Mutating a minibinder against a bacterial DUF721 domain-containing protein

The target is a DUF721 domain-containing protein from bacteria.

Target sequence: MEKLNQSIKTLLNNHGLEKGVQQNTAVVVWDAVVGEKVSQNTKPISVEHGVITVSVSNPTWRQELLFKQQDIIKQLNNKLGKNTIKEIRFI

Starting binder sequence: SNEREREIIREVLEQVRVIIKVIKQIKSEGEAKILRSELLELVEEEFKDFDPATYSELIARVRELISQ

Predicted starting complex, target first:
């Protein structure tokens, strides 16, 4: 696993893809950051230019998440190890 | 098959899914094809010593993801 992880990292780096993979990793880790209840009512779709787009199933959750947006961004970036995500776009 | 090997497969497939999403954004089809081939080769080399049935399942799933 560690040898594979290093080989993949080198492959991505050689092709200039490391940043793109890091941004899309935010989609994968969303569930762990926001917890089960939020995860069941949201669907991360994509990341582009530091903006993660998240579909929200109902207006009540949308308002709650807008209030918590800065905390969620901070937690995502902590998982990612640097300031990758700048904004969450709820749709 | 081995439970530990199945956990490893799940982790590898998660990584491959992320990488394939990024590769799909590449405008050069030639570069994208090379990257998919190189990714498959890395997975094959890493897991060649797994249980043969488990290895075959992993490779089939990776090939499926790459071909999307």
């Amino acid at each position: 696993m560690e040898k594979l992880n290093q080989s993949i990292k080198t492959l991505l780096n050689n092709h200039g893809l490391e940043k793109g993979v890091q941004q899309n990793t935010a989609v994968v880790v969303w569930d762990a950051v926001v917890g089960e209840k939020v995860s069941q009512n949201t669907k991360p779709i994509s990341v582009e230019h530091g903006v993660i787009t998240v579909s929200v199933s109902n207006p009540t959750w949308r308002q709650e998440l807008l209030f918590k947006q800065q905390d969620i961004i901070k937690q995502l970036n902590n998982k990612l190890g640097k300031n990758t995500i700048k904004e969450i776009r709820f749709i | 098959s081995n439970e530990r090997e199945r956990e490893i497969i799940r982790e590898v497939l998660e990584q491959v899914r992320v990488i394939i999403k990024v590769i799909k954004q590449i405008k050069s089809e030639g570069e994208a094809k090379i990257l998919r081939s190189e990714l498959l080769e890395l997975v094959e080399e890493e897991f060649k010593d797994f249980d043969p049935a488990t290895y075959s399942e992993l490779i089939a799933r990776v090939r499926e993801l790459i071909s999307q």

All structures and changes in binding described here were computed, not measured.

The first design combined E11D+L35Y+F47S, changing one residue in the binder's first helix and two in its second. The starting binder had no reliable placement on the target, so the old residues had no known partners. Introduced together, these mutations left the predicted affinity about the same. The placement stayed uncertain, and the starting binder remained the running best.

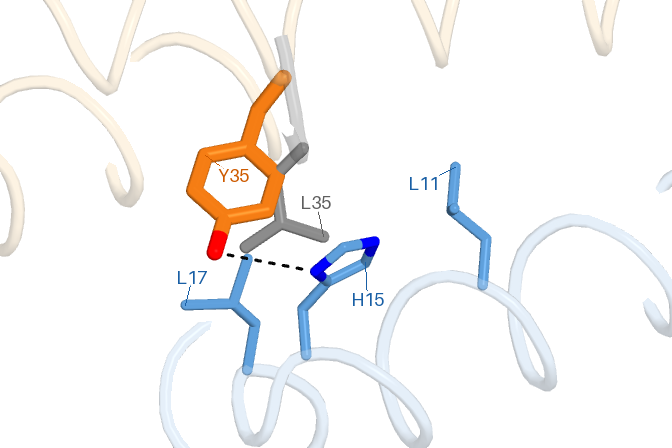
L35Y near target Leu11, His15 and Leu17, with the old side chain in gray, the new one in orange and target residues in blue. These views use one predicted model apiece and draw its polar contacts as dashes; the text counts only contacts that most of the models share.

E11R reversed the charge at binder Glu11, whose contacts were likewise unknown. By the model's reckoning, this variant was about as good a binder as the running best. It had no trustworthy binding geometry either, and the mutation was dropped.

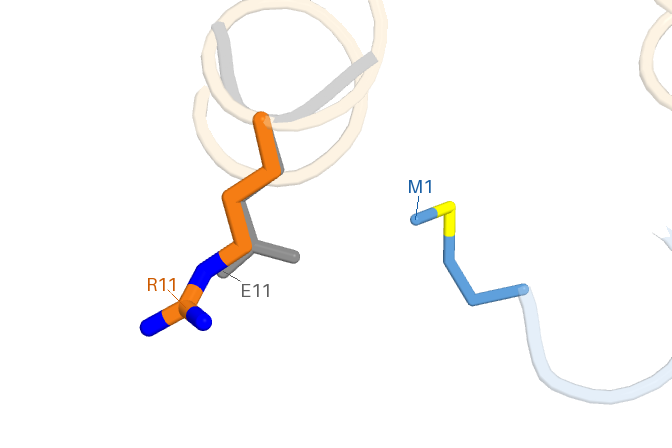
E11R near target Met1, with the old binder overlaid on the new pose.

E11W+E38V+F47Y replaced two glutamates with hydrophobic residues and added a hydroxyl to binder Phe47, none of which had established contacts. With these in place, the binder was predicted to underperform the running best. Its position on the target was still too uncertain to suggest why, and the set was discarded.

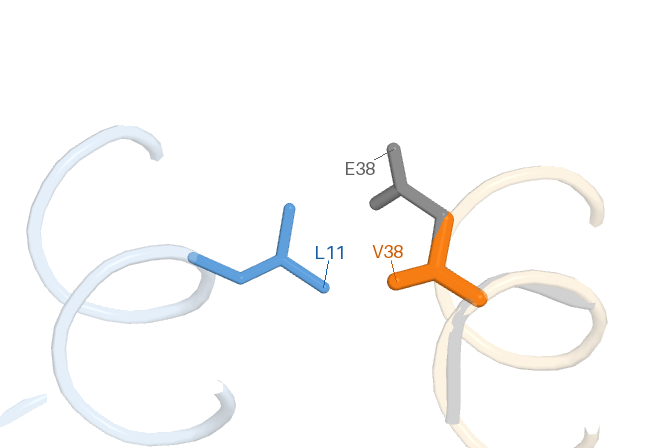
E38V near target Leu11, with the old binder overlaid on the new pose.

V18T+E38N+E46F made binder Val18 polar and removed two negative charges from the second helix, again at positions without known partners. In the prediction, this variant looked like a worse binder than the running best. No dependable complex emerged to explain the loss, and nothing was kept.

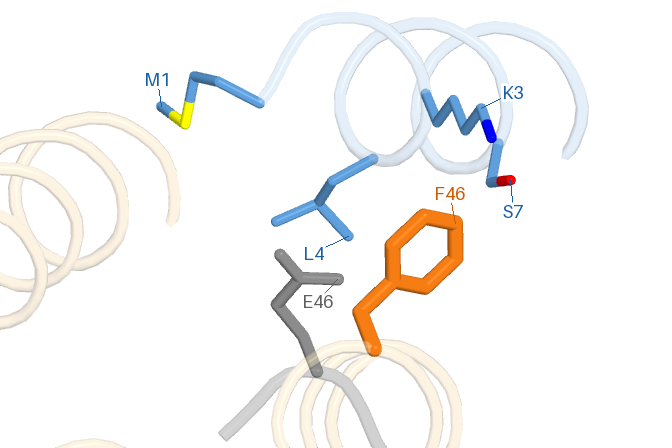
E46F near target Met1, Lys3, Leu4 and Ser7.

V18A trimmed the same unplaced valine to a methyl group. With this mutation, computed binding came out stronger than for the running best. The complex now had a credible geometry, with binder Ala18 against target Thr25. A small side chain probably let the two helices approach closely, and alanine also suits a helix better than the beta-branched valine or threonine. V18A was carried forward.

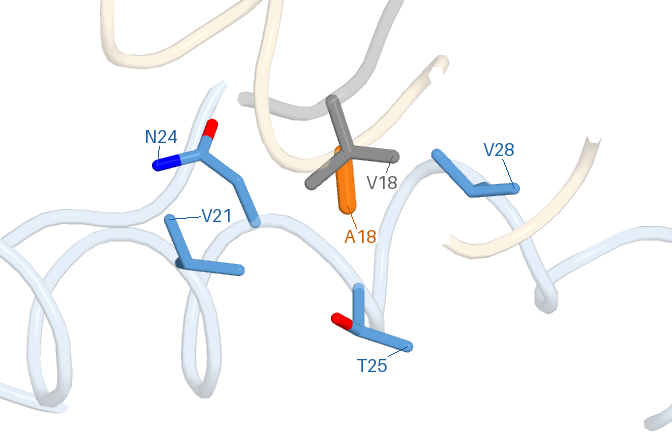
V18A beside target Val21, Asn24, Thr25 and Val28.

K21L changed a first-helix lysine that lay against target Asn24, Val27 and Val28. Introduced into the binder, it gave a greatly improved predicted affinity. Binder Leu21 held steady contact only with target Val27, so the gain did not come from reaching more residues. More likely, a compact hydrophobic side chain suited this valine-rich patch better than a flexible, charged one that is costly to shield from water. K21L joined the running best.

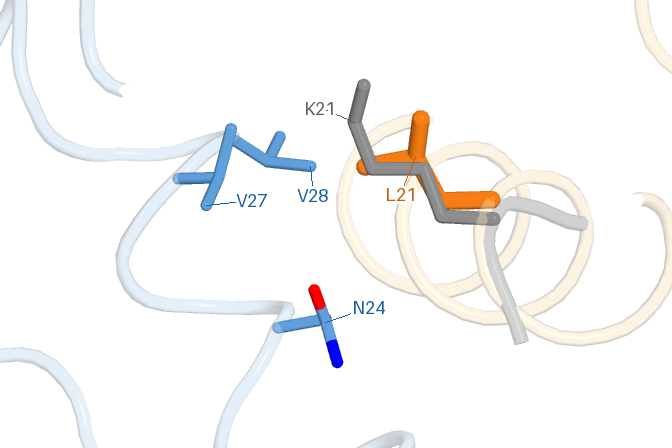
K21L beside target Asn24, Val27 and Val28.

E38F put an aromatic ring in the second helix, where binder Glu38 rested on target Leu11. By the model's reckoning, this variant was a much weaker binder than the running best. Phe38 still touched that leucine, but binder Leu35 lost contact with target Leu17. The ring may have been too bulky for the helix to seat as before, even with a hydrophobic partner available. Glu38 was retained.

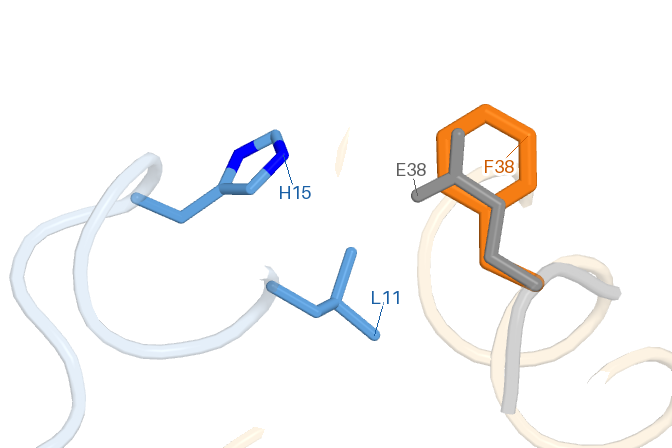
E38F beside target Leu11 and His15.

Next came L35I+E38Q+I66L. Binder Leu35 had touched target Leu11, His15 and Leu17, and binder Glu38 had touched target Leu11, while Ile66 in the binder's third helix had no lasting target contact. With these mutations in place, the binder was predicted to outperform the running best. Binder Ile35 kept only target His15, and binder Gln38 stayed on target Leu11. Binder Ile19 lost target Ile8, and the new Leu66 remained off the interface. Glutamine keeps glutamate's shape without its charge, which might help beside a leucine, but no mutation could be credited separately. All three were carried forward.

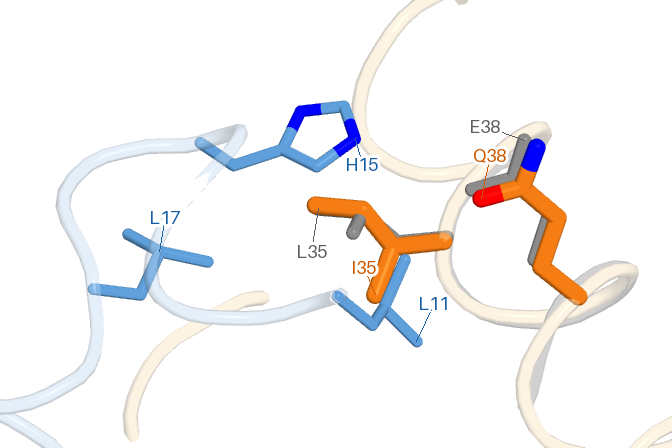
L35I+E38Q beside target Leu11, His15 and Leu17.

In E14K+I19L+F47L, binder Glu14 had touched target Val28 and formed a salt bridge with target Lys79. Binder Ile19 had lain against target Leu12 and Val21, and binder Phe47 against target Met1 and Leu4. The modelled variant looked like a far worse binder than the running best. Binder Lys14 touched target Thr25 and Val28 but lacked the salt bridge, while the new leucines at 19 and 47 kept only target Val21 and Leu4, respectively. Binder Val22 also lost target Leu17 and Val21, although binder Lys27 gained a hydrogen bond to the backbone of target His15. A positive charge near target Lys79 and thinner hydrophobic packing could both have contributed. The set was dropped.

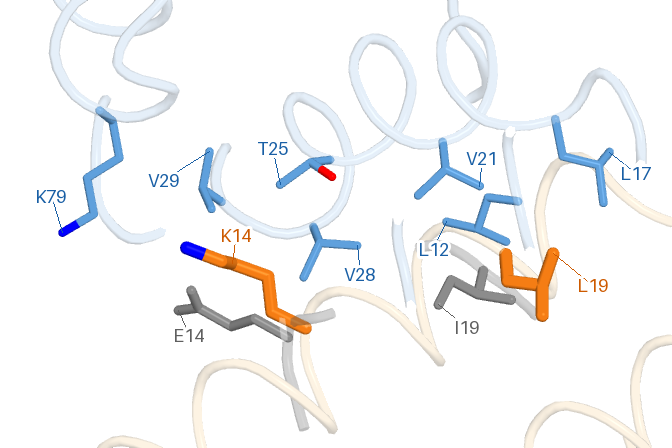
E14K+I19L with target Leu12, Leu17, Val21, Thr25, Val28, Val29 and Lys79.

A18W+V22Y+I26V altered binder Ala18, which sat on target Thr25, and binder Val22, which nestled among target Leu17, Gly20, Val21 and Asn24. It also shortened Ile26, a binder loop residue touching target Leu17. With these mutations, predicted binding came out much weaker than for the running best. Both aromatics kept the old partners, but Val26 only grazed target Leu17. The binder gained contacts through Ile23 and Lys27, while its Glu14 and Arg17 lost target Val28 and its Ile19 lost target Val21. The large rings plausibly wedged the helices apart, though their effects were not isolated. None of the mutations was kept.

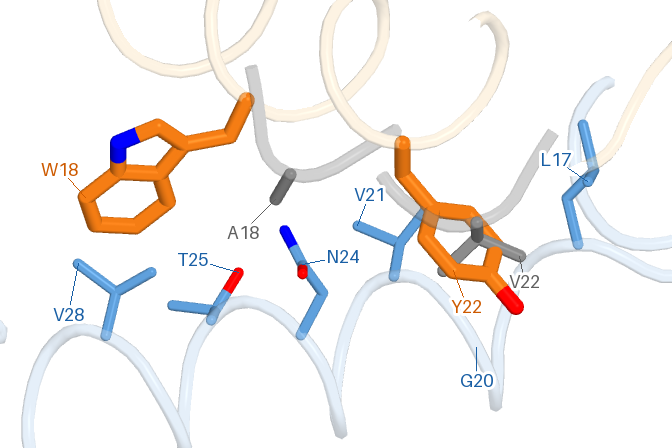
A18W+V22Y with target Leu17, Gly20, Val21, Asn24, Thr25 and Val28.

R36S shortened a second-helix arginine that had no persistent contact with the target. Introduced into the binder, it severely compromised the predicted affinity. Ser36 did not engage the target either. Binder Glu31 lost its packing against target His15, and binder Ile35 picked up target Leu17. These small shifts did not account for so large a loss, though the arginine may have supported the binder's own fold. Arg36 was retained.

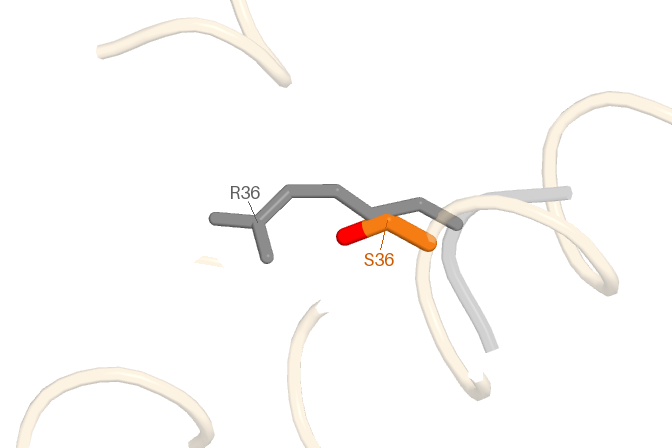
R36S, with no target residue close enough to be drawn.

E14I+V43I+E64R returned to binder Glu14, with its contact to target Val28 and its salt bridge to target Lys79. Binder Val43 had only brushed target Leu4, and binder Glu64 had no regular partner on the target. By the model's reckoning, this variant was a stronger binder than the running best. Binder Ile14 lay against target Val28 and Val29, while Ile43 and Arg64 engaged the target no more than their predecessors, and binder Phe47 lost target Met1. The salt bridge was evidently dispensable here. Hydrophobic packing on the valines was a plausible source of the gain, although E14I was never tested alone. All three mutations were carried forward.

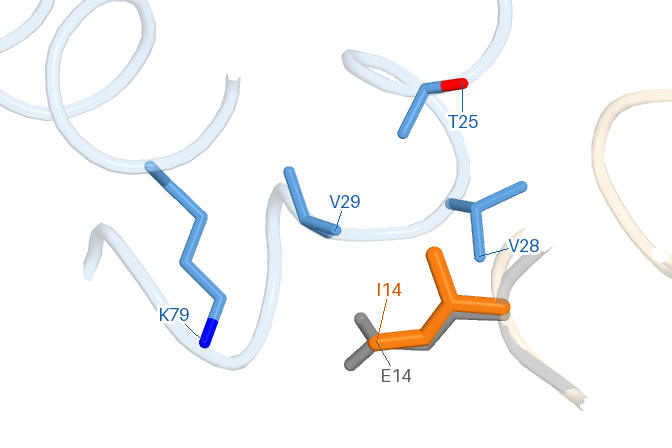
E14I beside target Thr25, Val28, Val29 and Lys79.

L39M+E46S+F47L changed the second helix. Binder Leu39 had touched target Ile8, binder Glu46 and Phe47 had both touched target Leu4, and Glu46 had also hydrogen-bonded to the backbone of target Met1. With these mutations in place, the binder was expected to underperform the running best. Binder Met39 met target Leu11 instead of Ile8. Ser46 kept target Leu4 but lost the hydrogen bond, and Leu47 made only glancing contact with that leucine. A looser hold on the start of the target's helix was a possible cause, and the set was discarded.

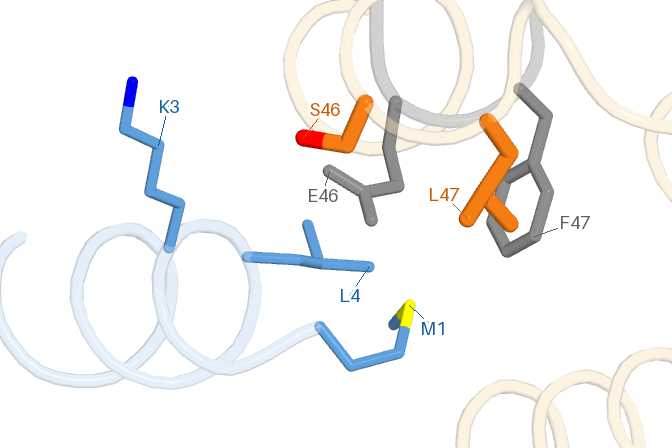
E46S+F47L beside target Met1, Lys3 and Leu4.

E41S+L42R+E46G again removed binder Glu46, with its links to target Met1 and Leu4. Binder Leu42 had rested on target Ser7 and Ile8, while binder Glu41 had no steady partner. In the prediction, this variant looked like neither a better nor a worse binder than the running best. Binder Arg42 hydrogen-bonded to the side chain and backbone of target Ser7 and lay against that serine and target Leu11. Gly46 hardly reached target Leu4, and Ser41 stayed off the interface. The new hydrogen bonds may have offset the lost contacts. The running best was unchanged.

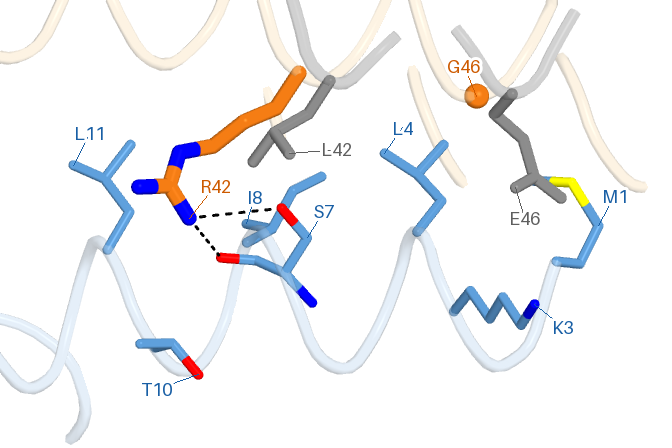
L42R+E46G with target Met1, Lys3, Leu4, Ser7, Ile8, Thr10 and Leu11.

E5Q+I34S+E57S changed one residue in each binder helix. Only Ile34 had touched the target, and just lightly, at target His15. With these mutations, computed binding came out about equal to the running best. None of the new residues made lasting target contact, and binder Phe47 lost target Leu4. The mutated positions were probably too peripheral to matter much, and the set was not kept.

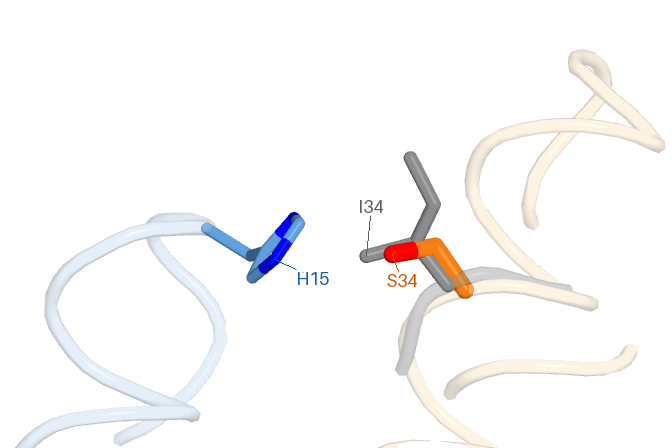
I34S near target His15.

L21Y enlarged binder Leu21, which at this stage touched target Asn24 and Val27. Introduced into the binder, it compromised the predicted affinity. Tyr21 kept both partners and added a hydrogen bond to the backbone of target Ile45. However, binder Ile14 lost target Val28, and binder Val22 lost target Leu17 and Gly20. Accommodating the ring probably shifted the first helix, costing more in packing than the hydrogen bond returned. Leu21 was retained.

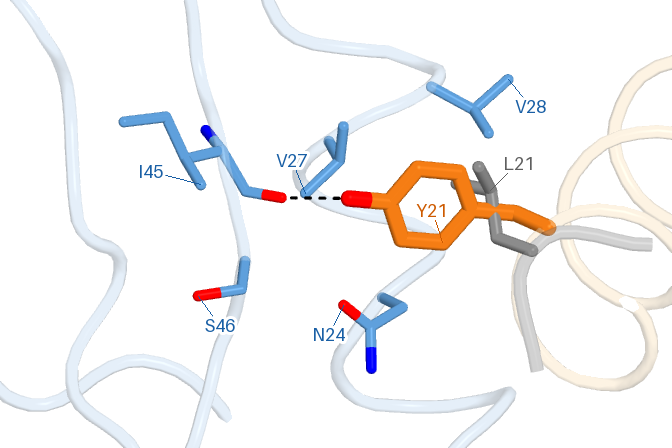
L21Y with target Asn24, Val27, Val28, Ile45 and Ser46.

V22F+Q38Y+E46D enlarged binder Val22, which sat among target Leu17, Gly20, Val21 and Asn24, and binder Gln38, which lay on target Leu11. It also shortened binder Glu46, the partner of target Met1 and Leu4. By the model's reckoning, this variant was a far weaker binder than the running best. The rings kept the old partners, Asp46 switched to a hydrogen bond with target Ser7, and binder Gln25 gained one with target Asn24. Meanwhile binder Val12 lost target Met1, binder Ile26 lost target Leu17, and binder Glu31 lost its hydrogen bond to target His15. This fitted the earlier signs of crowding by aromatics at 22 and 38, without singling out either. The set was dropped.

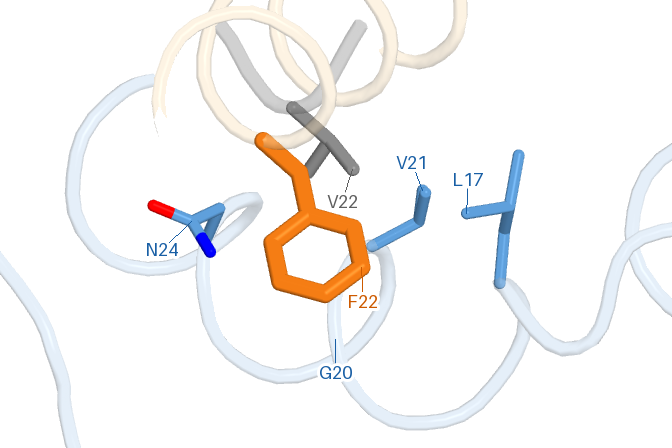
V22F beside target Leu17, Gly20, Val21 and Asn24.

The best design overall carried E14I+V18A+K21L+L35I+E38Q+V43I+E64R+I66L. It was predicted to bind far better than the starting binder, with a confidently modelled interface.

Final binder sequence: SNEREREIIREVLIQVRAIILVIKQIKSEGEAKIIRSQLLELIEEEFKDFDPATYSELIARVRRLLSQ

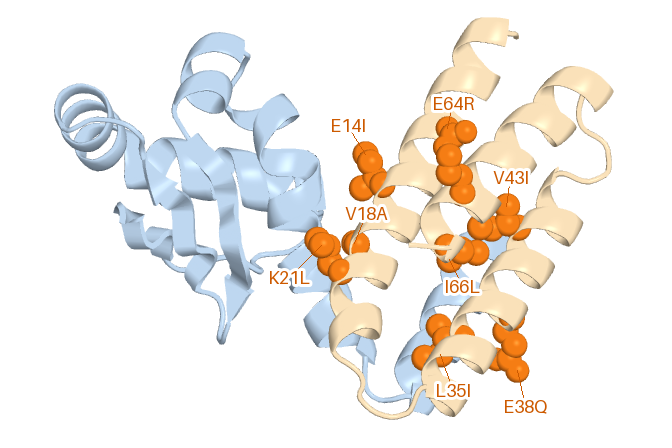
The final complex, with the target in pale blue, the binder in pale orange and side chains that differ from the start as orange spheres.

For this target, the predictions favored two binder helices packed closely against a largely hydrophobic helical surface. In the first helix, the clearest preferences were a small residue at 18, facing target Thr25, and a medium aliphatic one at 21, facing target Val27. With less direct evidence, they favored isoleucine at 14 on target Val28 and Val29, isoleucine at 19 on target Leu12 and Val21, and a compact valine at 22 beside target Gly20. Binder Ile26 extended this packing to target Leu17, binder Ile8 and Val12 covered target Met1, and binder Gln15 hydrogen-bonded to target Asn5.

Along the second helix, the favored design placed Glu31 and Ile35 on target His15, a slim, neutral Gln38 on target Leu11, Leu39 and Leu42 on target Ile8, and Glu46 and Phe47 on target Leu4. Positions 42 and 46 had some latitude, at least when changed together. The predictions argued against aromatics at binder positions 21 and 38 and against replacing binder Arg36 with serine, even though it lay off the interface. From combined mutations only, they also cautioned against large rings at 18 and 22 and lysine at 14. Overall, they favored a snug fit along both helices over extra bulk or an added hydrogen bond that disturbed neighboring contacts.